Researcher: How does a nanobody grip a surface where aromatic and aliphatic side chains lie among charges of both signs and exposed loop backbone? That is the problem at this site on a DUF2384 domain-containing protein from Endobacter medicaginis.

The target sequence: MSTPAASSDTPTDAESAAAVKAVLALMERWQLSDSQQCAVLGIDAAQLAEWRAGRVELRPVDARSLGLLLSIHRSLRMAFTDPERGYAWVRKPNEAFAGRSALNVMCEPGGLERVAAYLAAEIMIQ

The starting nanobody: QVQLVESGGGLVQAGGSLKVSCAASGRPVRFLSWAWFRQAPGKEREFVSGIRVLGDADYADSVKGRFTISRDNTKNTVSLQMDSLKPEDTAVYYCAAAHKNDIGIEYEGSFDYWGQGTQVTVSS

Folding the sequences together gives this model.
């Protein structure tokens, strides 16, 4: 009898560390301050320091946040051939968010889901 | 296939406000990126403002803080609210549109569709 659910549903330590490393690099490309990184990730400064040191323990909510951030990045890479325009998009005032930036929205509870959903819907257009 | 029609131009005194609008006819399959360009007598046409499918907006330095671009995706329209108008804002304002999000919004060559222009005149 095989039990594939554990290995396919639960990331390994290496996969978790890789996801954290990728997201931290992305947030540097987005030019987020430490406090903005904490707000977007939903973690405090101590936890951020641990992740930067490579000491990665993920709650289920953390794995979801990392996945949403990588999905946002993927959507922007599909929408902008110049990656710098995708990085800049996160910080620019945006009419879809009532003049706020996507970054401002991502810092709020539920904001990652809203930005990811917006991009997913718009990417289906082109 | 898509036709653009501008409206809202006119004569206004310096310091005043004016709103120009542009509507795309028909039923485009995809949402549009939009831009406004303007051309004053004896000058080259210049970028004023644009808004991409993903909602991010850009403005020429000369209009930042005074002009606001907005759109309505259900009506396929774009508008430019122009406040604190100056005589140097006098120009024919042209609406432009394209289906793609990833365009150089400030470059005329990025746009597939153009309106015929609406005159904005700012008197001193």
């Amino acid at each position: 009898m095989s039990t594939p659910a554990a290995s396919s549903d639960t990331p390994t330590d290496a996969e978790s560390a890789a996801a954290v490393k990728a997201v931290l690099a992305l947030m540097e490309r987005w030019q987020l301050s430490d406090s903005q990184q904490c707000a977007v990730l939903g973690i405090d400064a101590a936890q951020l320091a641990e992740w930067r040191a490579g000491r990665v323990e993920l709650r289920p909510v953390d794995a979801r946040s990392l996945g949403l951030l990588l999905s946002i990045h993927r959507s922007l890479r599909m929408a902008f051939t110049d990656p710098e325009r995708g990085y800049a998009w996160v910080r620019k005032p945006n009419e879809a968010f009532a003049g706020r930036s996507a970054l401002n929205v991502m810092c709020e509870p539920g904001g990652l889901e809203r930005v990811a959903a917006y991009l997913a819907a718009e990417i289906m257009i082109q | 296939q898509v036709q653009l029609v501008e409206s809202g131009g006119g004569l206004v005194q310096a310091g005043g406000s004016l709103k120009v609008s542009c509507a795309a006819s028909g039923r485009p399959v995809r949402f549009l990126s939009w831009a406004w360009f303007r051309q004053a007598p004896g000058k080259e046409r210049e970028f004023v403002s644009g808004i991409r499918v993903l909602g991010d907006a850009d403005y020429a330095d000369s209009v930042k803080g005074r002009f606001t671009i907005s759109r309505d995706n259900t009506k396929n329209t774009v508008s430019l609210q122009m406040d604190s108008l100056k005589p140097e804002d006098t120009a024919v304002y042209y609406c432009a549109a394209a289906h793609k999000n990833d365009i150089g919004i400030e470059y005329e060559g990025s746009f597939d569709y153009w309106g015929q222009g609406t005159q904005v005149t700012v008197s001193s």

Modeller: All structures and binding changes here come from computation, not experiment. Numbering is sequential along each chain, without an antibody scheme. Each variant is compared with the baseline, the best design so far. Mutated residues are always the binder's, and the partners they contact are the target's.

Researcher: Take alanine in place of Asp56, serine in place of Asp102 and proline in place of Gly104. The aspartates form salt bridges with target Lys92 and Arg85 respectively, and the glycine grazes Arg85.

Modeller: Predicted binding is weaker, with no reliable pose. Removing both salt bridges may be responsible, though the mutations cannot be separated.

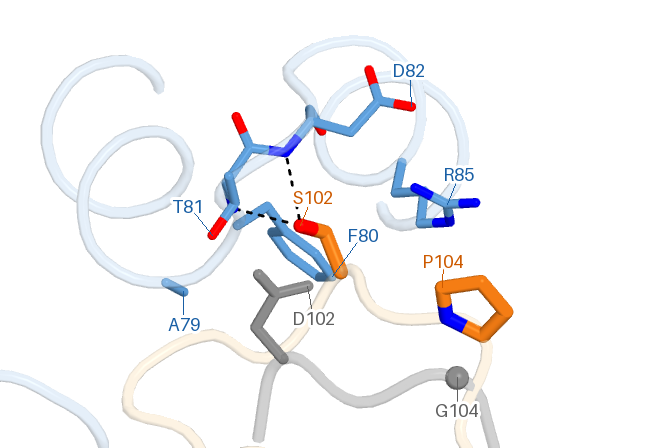
Binder Ser102 and Pro104 near target Thr81 and Arg85, with old side chains gray, new ones orange and target residues blue. The close-ups each come from a single predicted structure, whose polar contacts are dashed; the text goes by what most predictions agree on, which may be fewer bonds.

Researcher: What about alanine in place of Asp56 with leucine in place of Phe31? Asp56 lies against target Trp89 and Lys92, and Phe31 against Ile125.

Modeller: This variant ranks lower. Its placement is uncertain, so contacts cannot show which mutation hurts.

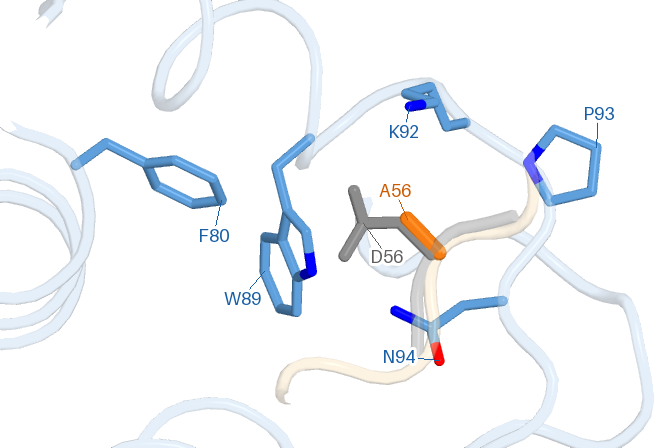
Binder Ala56, overlaid on the baseline pose, near target Trp89 and Lys92.

Researcher: And proline in place of Leu54 with methionine in place of Asp102? Leu54, in CDR2, nestles among target Phe80, Trp89, Leu119 and Glu122. Asp102 hydrogen-bonds to Thr81 besides pairing with Arg85.

Modeller: A predicted loss, without a dependable structure. Leu54's backbone hydrogen-bonds to target Trp89, Asn94 and Tyr118, a network proline could disturb, while methionine lacks aspartate's charge.

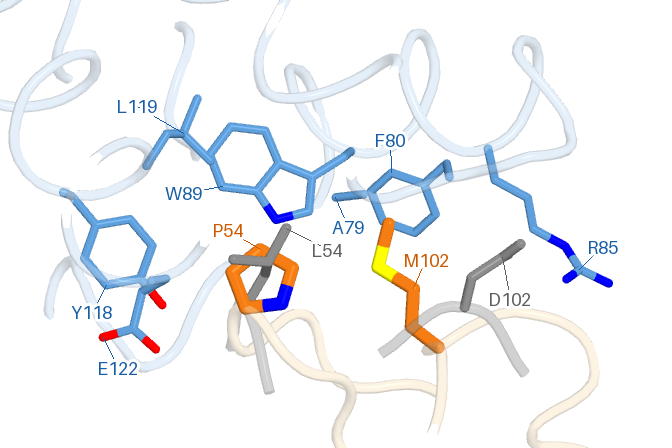
Binder Pro54 and Met102, overlaid on the baseline pose, near target Phe80, Arg85 and Trp89.

Researcher: Suppose we put lysine in place of Leu54 in that pocket, and leucine in place of Phe31 beside target Ile125.

Modeller: The pair is predicted to impair binding. No clear pose emerges, but burying a charge among largely nonpolar residues is probably costly.

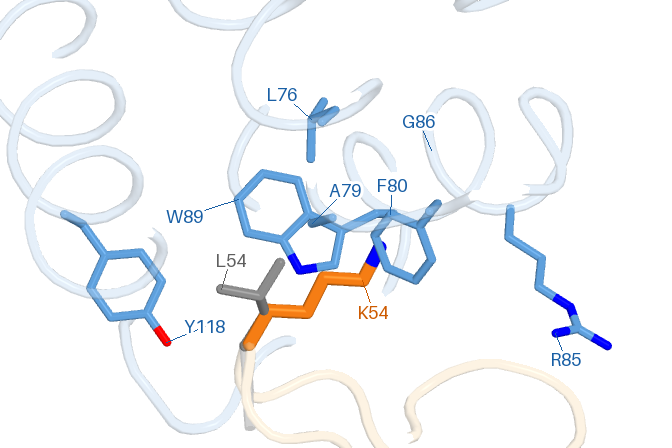
Binder Lys54, overlaid on the baseline pose, near target Phe80 and Trp89.

Researcher: How about valine in place of Phe31, again at Ile125, and leucine in place of Gly55, whose backbone hydrogen-bonds to that of target Glu95?

Modeller: Predicted binding is about the same, so the baseline stays. The pose shifts: Val31 leaves Ile125, and Leu55 loses the Glu95 bond and only brushes Phe80 and Arg85. New contacts elsewhere, including binder Val53 against target Glu122, may compensate.

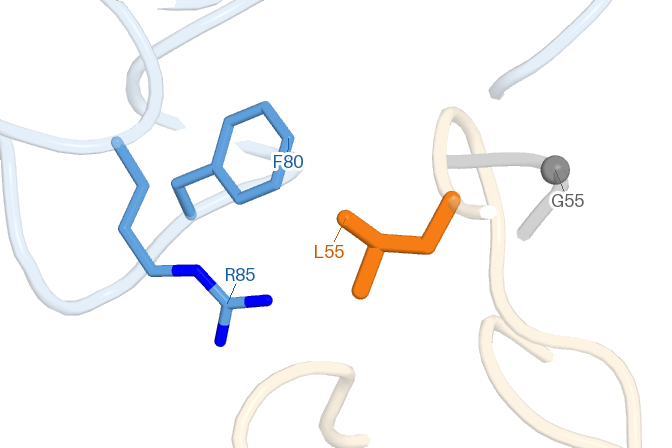
Binder Leu55 near target Phe80 and Arg85, with the old binder overlaid on the new pose.

Researcher: Consider tyrosine in place of Asp56, the partner of target Lys92, and arginine in place of Ile103, whose backbone bonds to Arg85.

Modeller: It ranks lower, and its geometry is unresolved. Removing an acid and adding a base may suit these positive target residues poorly.

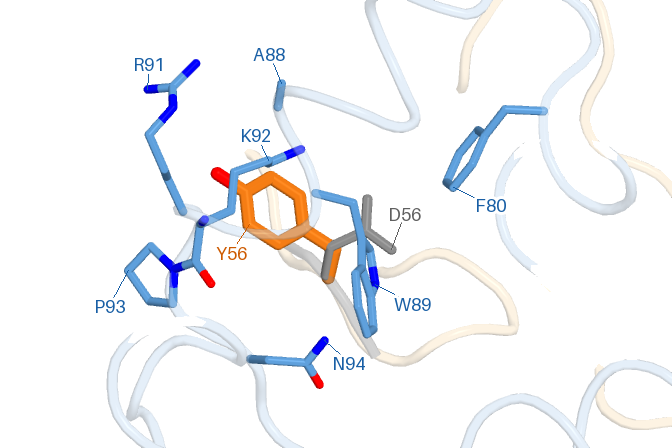
Binder Tyr56, overlaid on the baseline pose, near target Trp89 and Lys92.

Researcher: What of isoleucine in place of Val53, glutamate in place of Asp58 and isoleucine in place of Asn101? Val53 skims target Tyr118 and Glu122, Asp58 pairs with Lys92, and Asn101 rests on Phe80.

Modeller: A large predicted gain, and all three enter the baseline. Ile53 meets target Gln126, Ile101 meets Ala79 and Gln126, and Glu58 lies along Lys92 while keeping the salt bridge. Added nonpolar surface and reach plausibly outweigh lost contacts, such as binder Arg30 with target Ile125. No single mutation can take the credit.

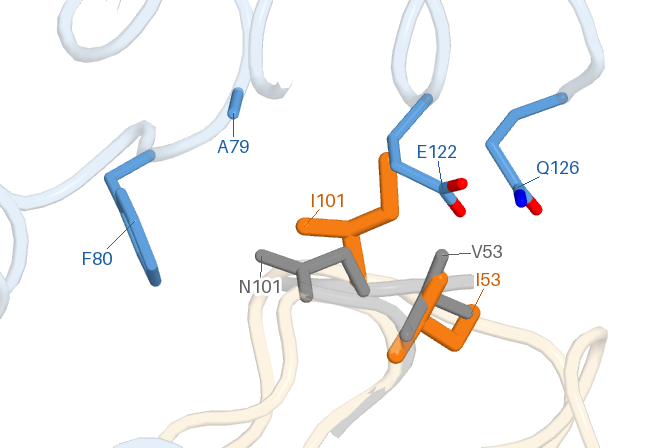
Binder Ile53 and Ile101 near target Ala79, Phe80 and Gln126.

Researcher: From there, take glutamine in place of Arg52, threonine in place of Ala57 and serine in place of Ile101. Arg52 sits near the like charges of target Arg85 and Lys92, Ala57 bonds backbone to backbone with Pro93, and Ile101 has its new packing.

Modeller: Binding is predicted to weaken. Thr57 adds a hydrogen bond to Pro93 and contact with Glu95, but Gln52 hardly reaches Arg85 and Ser101 has no lasting partner. Losing the isoleucine's packing or the arginine may outweigh the additions.

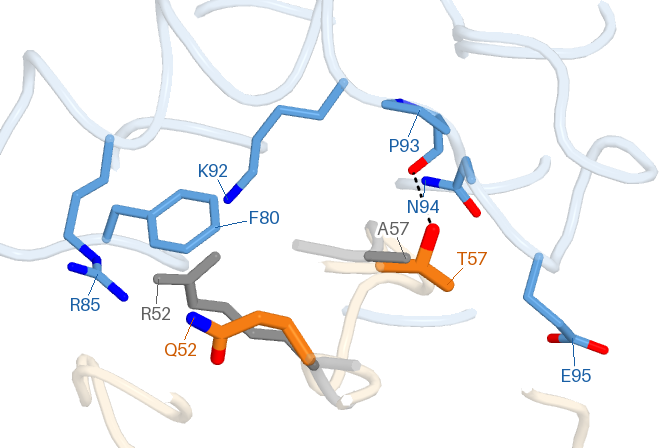
Binder Gln52 and Thr57 near target Arg85, Pro93 and Glu95.

Researcher: And tryptophan in place of both Arg52, near those positive charges, and Ile101, against target Ala79 and Gln126?

Modeller: That ranks far lower, with no trustworthy pose. The rigid rings may be too bulky at one or both positions.

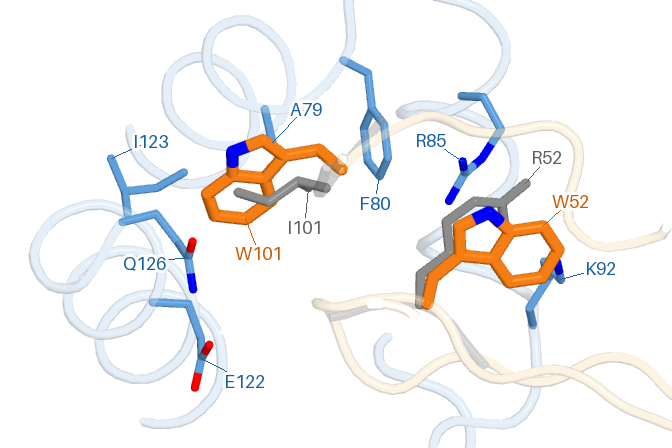
Binder Trp52 and Trp101 near target Ala79, Arg85 and Gln126.

Researcher: What does proline in place of Gly104 do alone? This CDR3 glycine now has no stable target contact.

Modeller: Predicted binding is stronger, and Pro104 is carried forward. It only grazes target Arg85, so contacts explain little; proline may stiffen the loop in a useful shape. Its earlier appearance in a losing variant shows how grouped mutations can mislead.

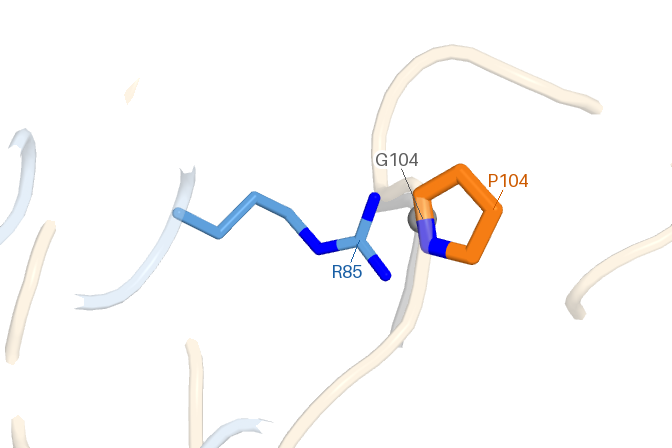
Binder Pro104 near target Arg85.

Researcher: Then threonine in place of Gly55 and glycine in place of Ala57? Their backbones bond to target Glu95 and Pro93 respectively.

Modeller: The predicted loss is large, and the pose is uncertain. A branched side chain at one position and extra flexibility at the other might upset that backbone pairing.

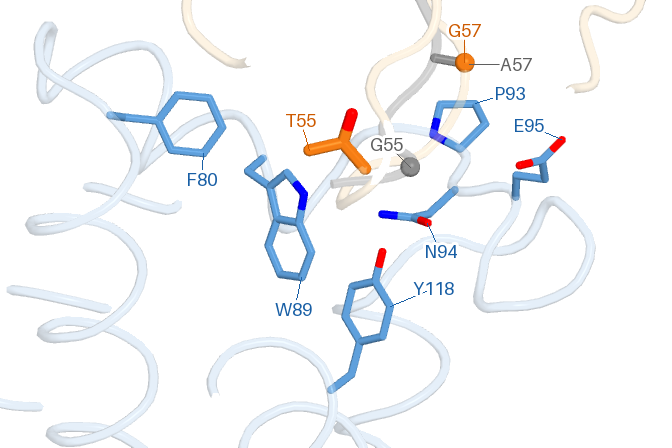
Binder Thr55 and Gly57, overlaid on the baseline pose, near target Pro93 and Glu95.

Researcher: How about valine in place of Phe31, on target Ile125, and isoleucine in place of Leu54, in the pocket containing Leu119?

Modeller: Predicted binding is much weaker. Ile54 keeps the backbone bonds but loses Leu119, Val31 merely brushes Gln126, and binder Arg30 loses a salt bridge to target Glu122. Val31 appears earlier in a neutral variant, which suggests leucine's shape matters, although that variant has a different pose.

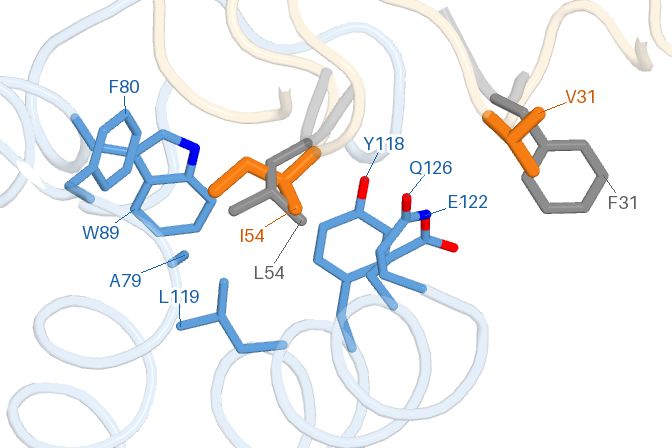
Binder Val31 and Ile54 near target Trp89, Leu119 and Gln126.

Researcher: Consider leucine in place of Ala57, the backbone partner of target Pro93, and aspartate in place of Tyr107, which has no persistent contact.

Modeller: This ranks higher and becomes the baseline. Leu57 keeps the backbone bond and lies across target Pro93, Asn94 and Glu95, though binder Asp56 loses its salt bridge to Lys92. The added packing is a likely contributor, but Asp107, still without a partner, could act indirectly.

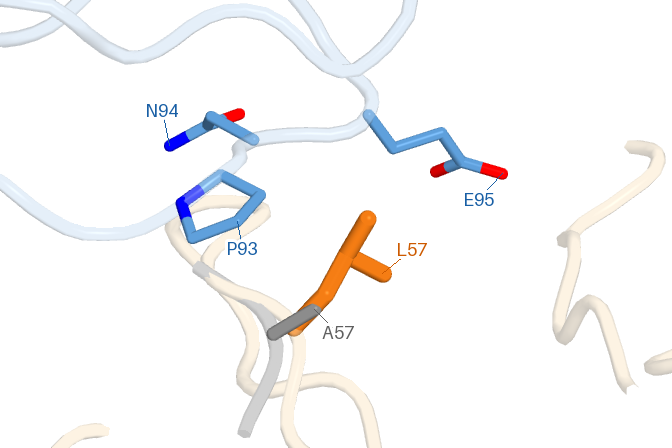
Binder Leu57 near target Pro93, Asn94 and Glu95.

Researcher: What about just asparagine in place of Arg52, which remains close to target Arg85 and Lys92?

Modeller: It is predicted to impair binding greatly, leaving no reliable pose. The contacts do not explain this, since relieving repulsion should help. Arginine's long side chain may provide packing or support the loop.

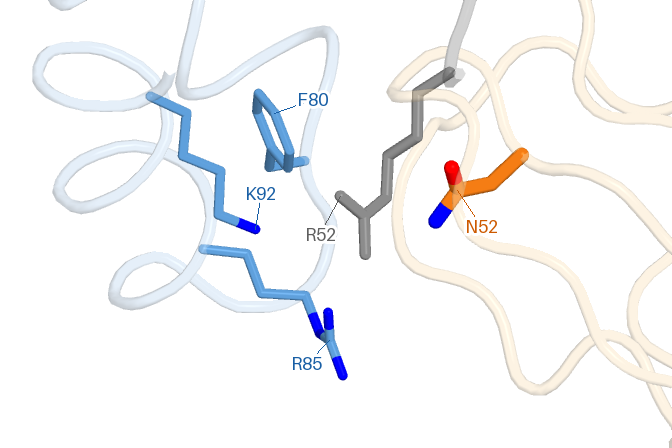
Binder Asn52 near target Phe80, Arg85 and Lys92.

Researcher: And alanine in place of both Asp56 and His99? Asp56 still touches target Trp89 and Lys92, while His99 has no regular partner.

Modeller: A predicted gain, so both are kept. Ala56 stays against Lys92, and Ala99 makes no stable contact. Binder Arg52 now rests on target Phe80, away from Lys92, while some contacts with Glu95 go. Unlike in the earlier Ala56 variants, the aspartate has already lost its salt bridge, perhaps making it cheaper to remove. Ala99 may also contribute.

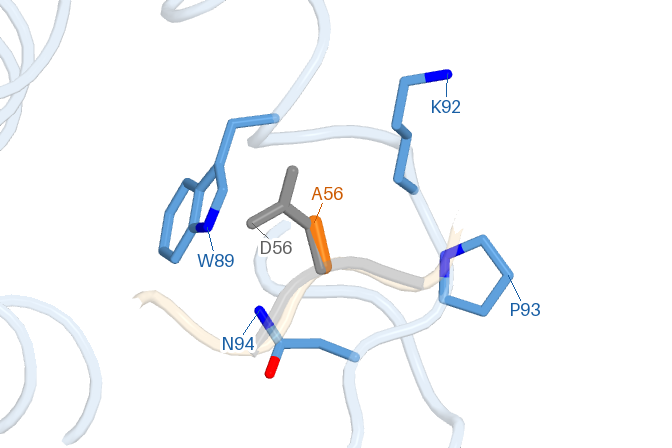
Binder Ala56 near target Trp89 and Lys92.

Researcher: Take phenylalanine in place of Leu54, tyrosine in place of Leu57 and alanine in place of Asp102. These engage the target's pocket, Pro93, and Thr81 with Arg85, respectively.

Modeller: The variant ranks much lower and cannot be placed with confidence. The rings may crowd their sites, and alanine cannot reproduce aspartate's polar bonds.

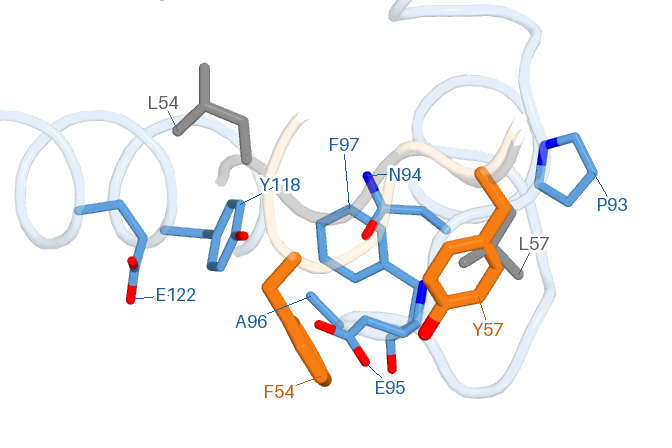
Binder Phe54 and Tyr57, overlaid on the baseline pose, near target Pro93, Glu95 and Tyr118.

Researcher: What of glycine in place of Ala56 and serine in place of Leu57, which lie against target Lys92 and Pro93?

Modeller: Predicted binding is far weaker, with no settled pose. Trimming both side chains probably sacrifices packing and loosens CDR2.

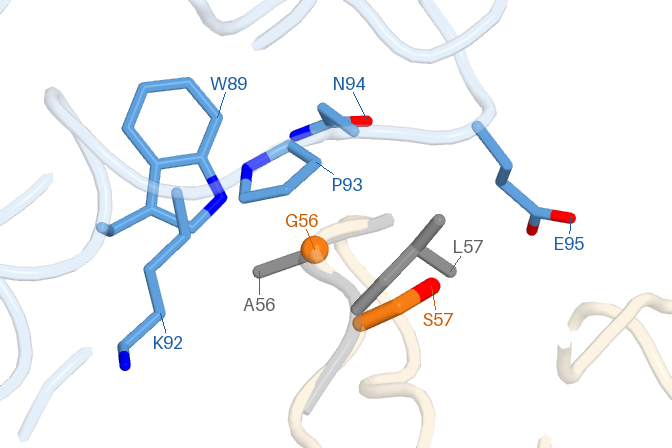
Binder Gly56 and Ser57, overlaid on the baseline pose, near target Lys92 and Pro93.

Researcher: And histidine in place of Ile101, against target Ala79 and Gln126, with valine in place of Pro104, which skims Arg85?

Modeller: A large predicted loss, without a dependable structure. Histidine is more polar than isoleucine and valine lacks proline's constraint, so either could be responsible.

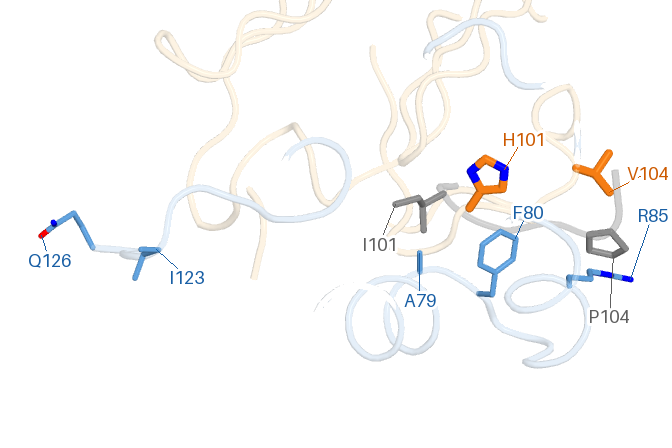
Binder His101 and Val104 near target Ala79, Arg85 and Gln126.

Researcher: Which design ranks highest overall?

Modeller: The one carrying Ile53, Ala56, Leu57, Glu58, Ala99, Ile101, Pro104 and Asp107. Its predicted binding is far stronger than the starting design's, and its interface is confidently modelled.

Its sequence: QVQLVESGGGLVQAGGSLKVSCAASGRPVRFLSWAWFRQAPGKEREFVSGIRILGALEYADSVKGRFTISRDNTKNTVSLQMDSLKPEDTAVYYCAAAAKIDIPIEDEGSFDYWGQGTQVTVSS

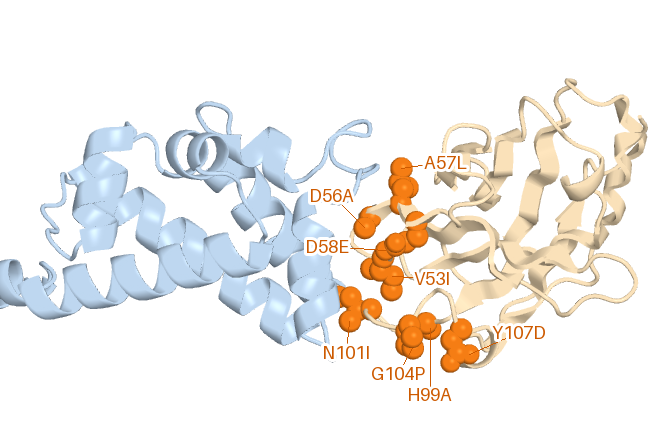
The whole final complex, with the target pale blue, the binder pale orange and side chains that differ from the start as orange spheres.

Researcher: So what does this target want from a binder?

Modeller: The predictions favor an interface centred on CDR2. Binder Leu54 fills the pocket of target Phe80, Trp89 and Leu119, while binder Gly55 and Leu57 pair with the backbone of target Glu95 and Pro93. Around them, they favor nonpolar packing, with binder Ile53 and Ile101 at target Gln126 and binder Phe31 at target Ile125. Acids suit binder positions 58 and 102, facing target Lys92 and Arg85, and binder Arg30 and Arg71 meet target Glu122 and Glu95. In the binder, they also favor proline at 104 and arginine at 52 despite its positive neighbours, while alanine at 56 appears to depend on context.

They argue against replacing binder Leu54, Arg52 or Asp102, placing glycine at 56 or 57, or putting polar or bulky residues at 101. Most of those warnings rest on combined mutations, so they are less certain than the single-mutation evidence for Arg52 and Pro104.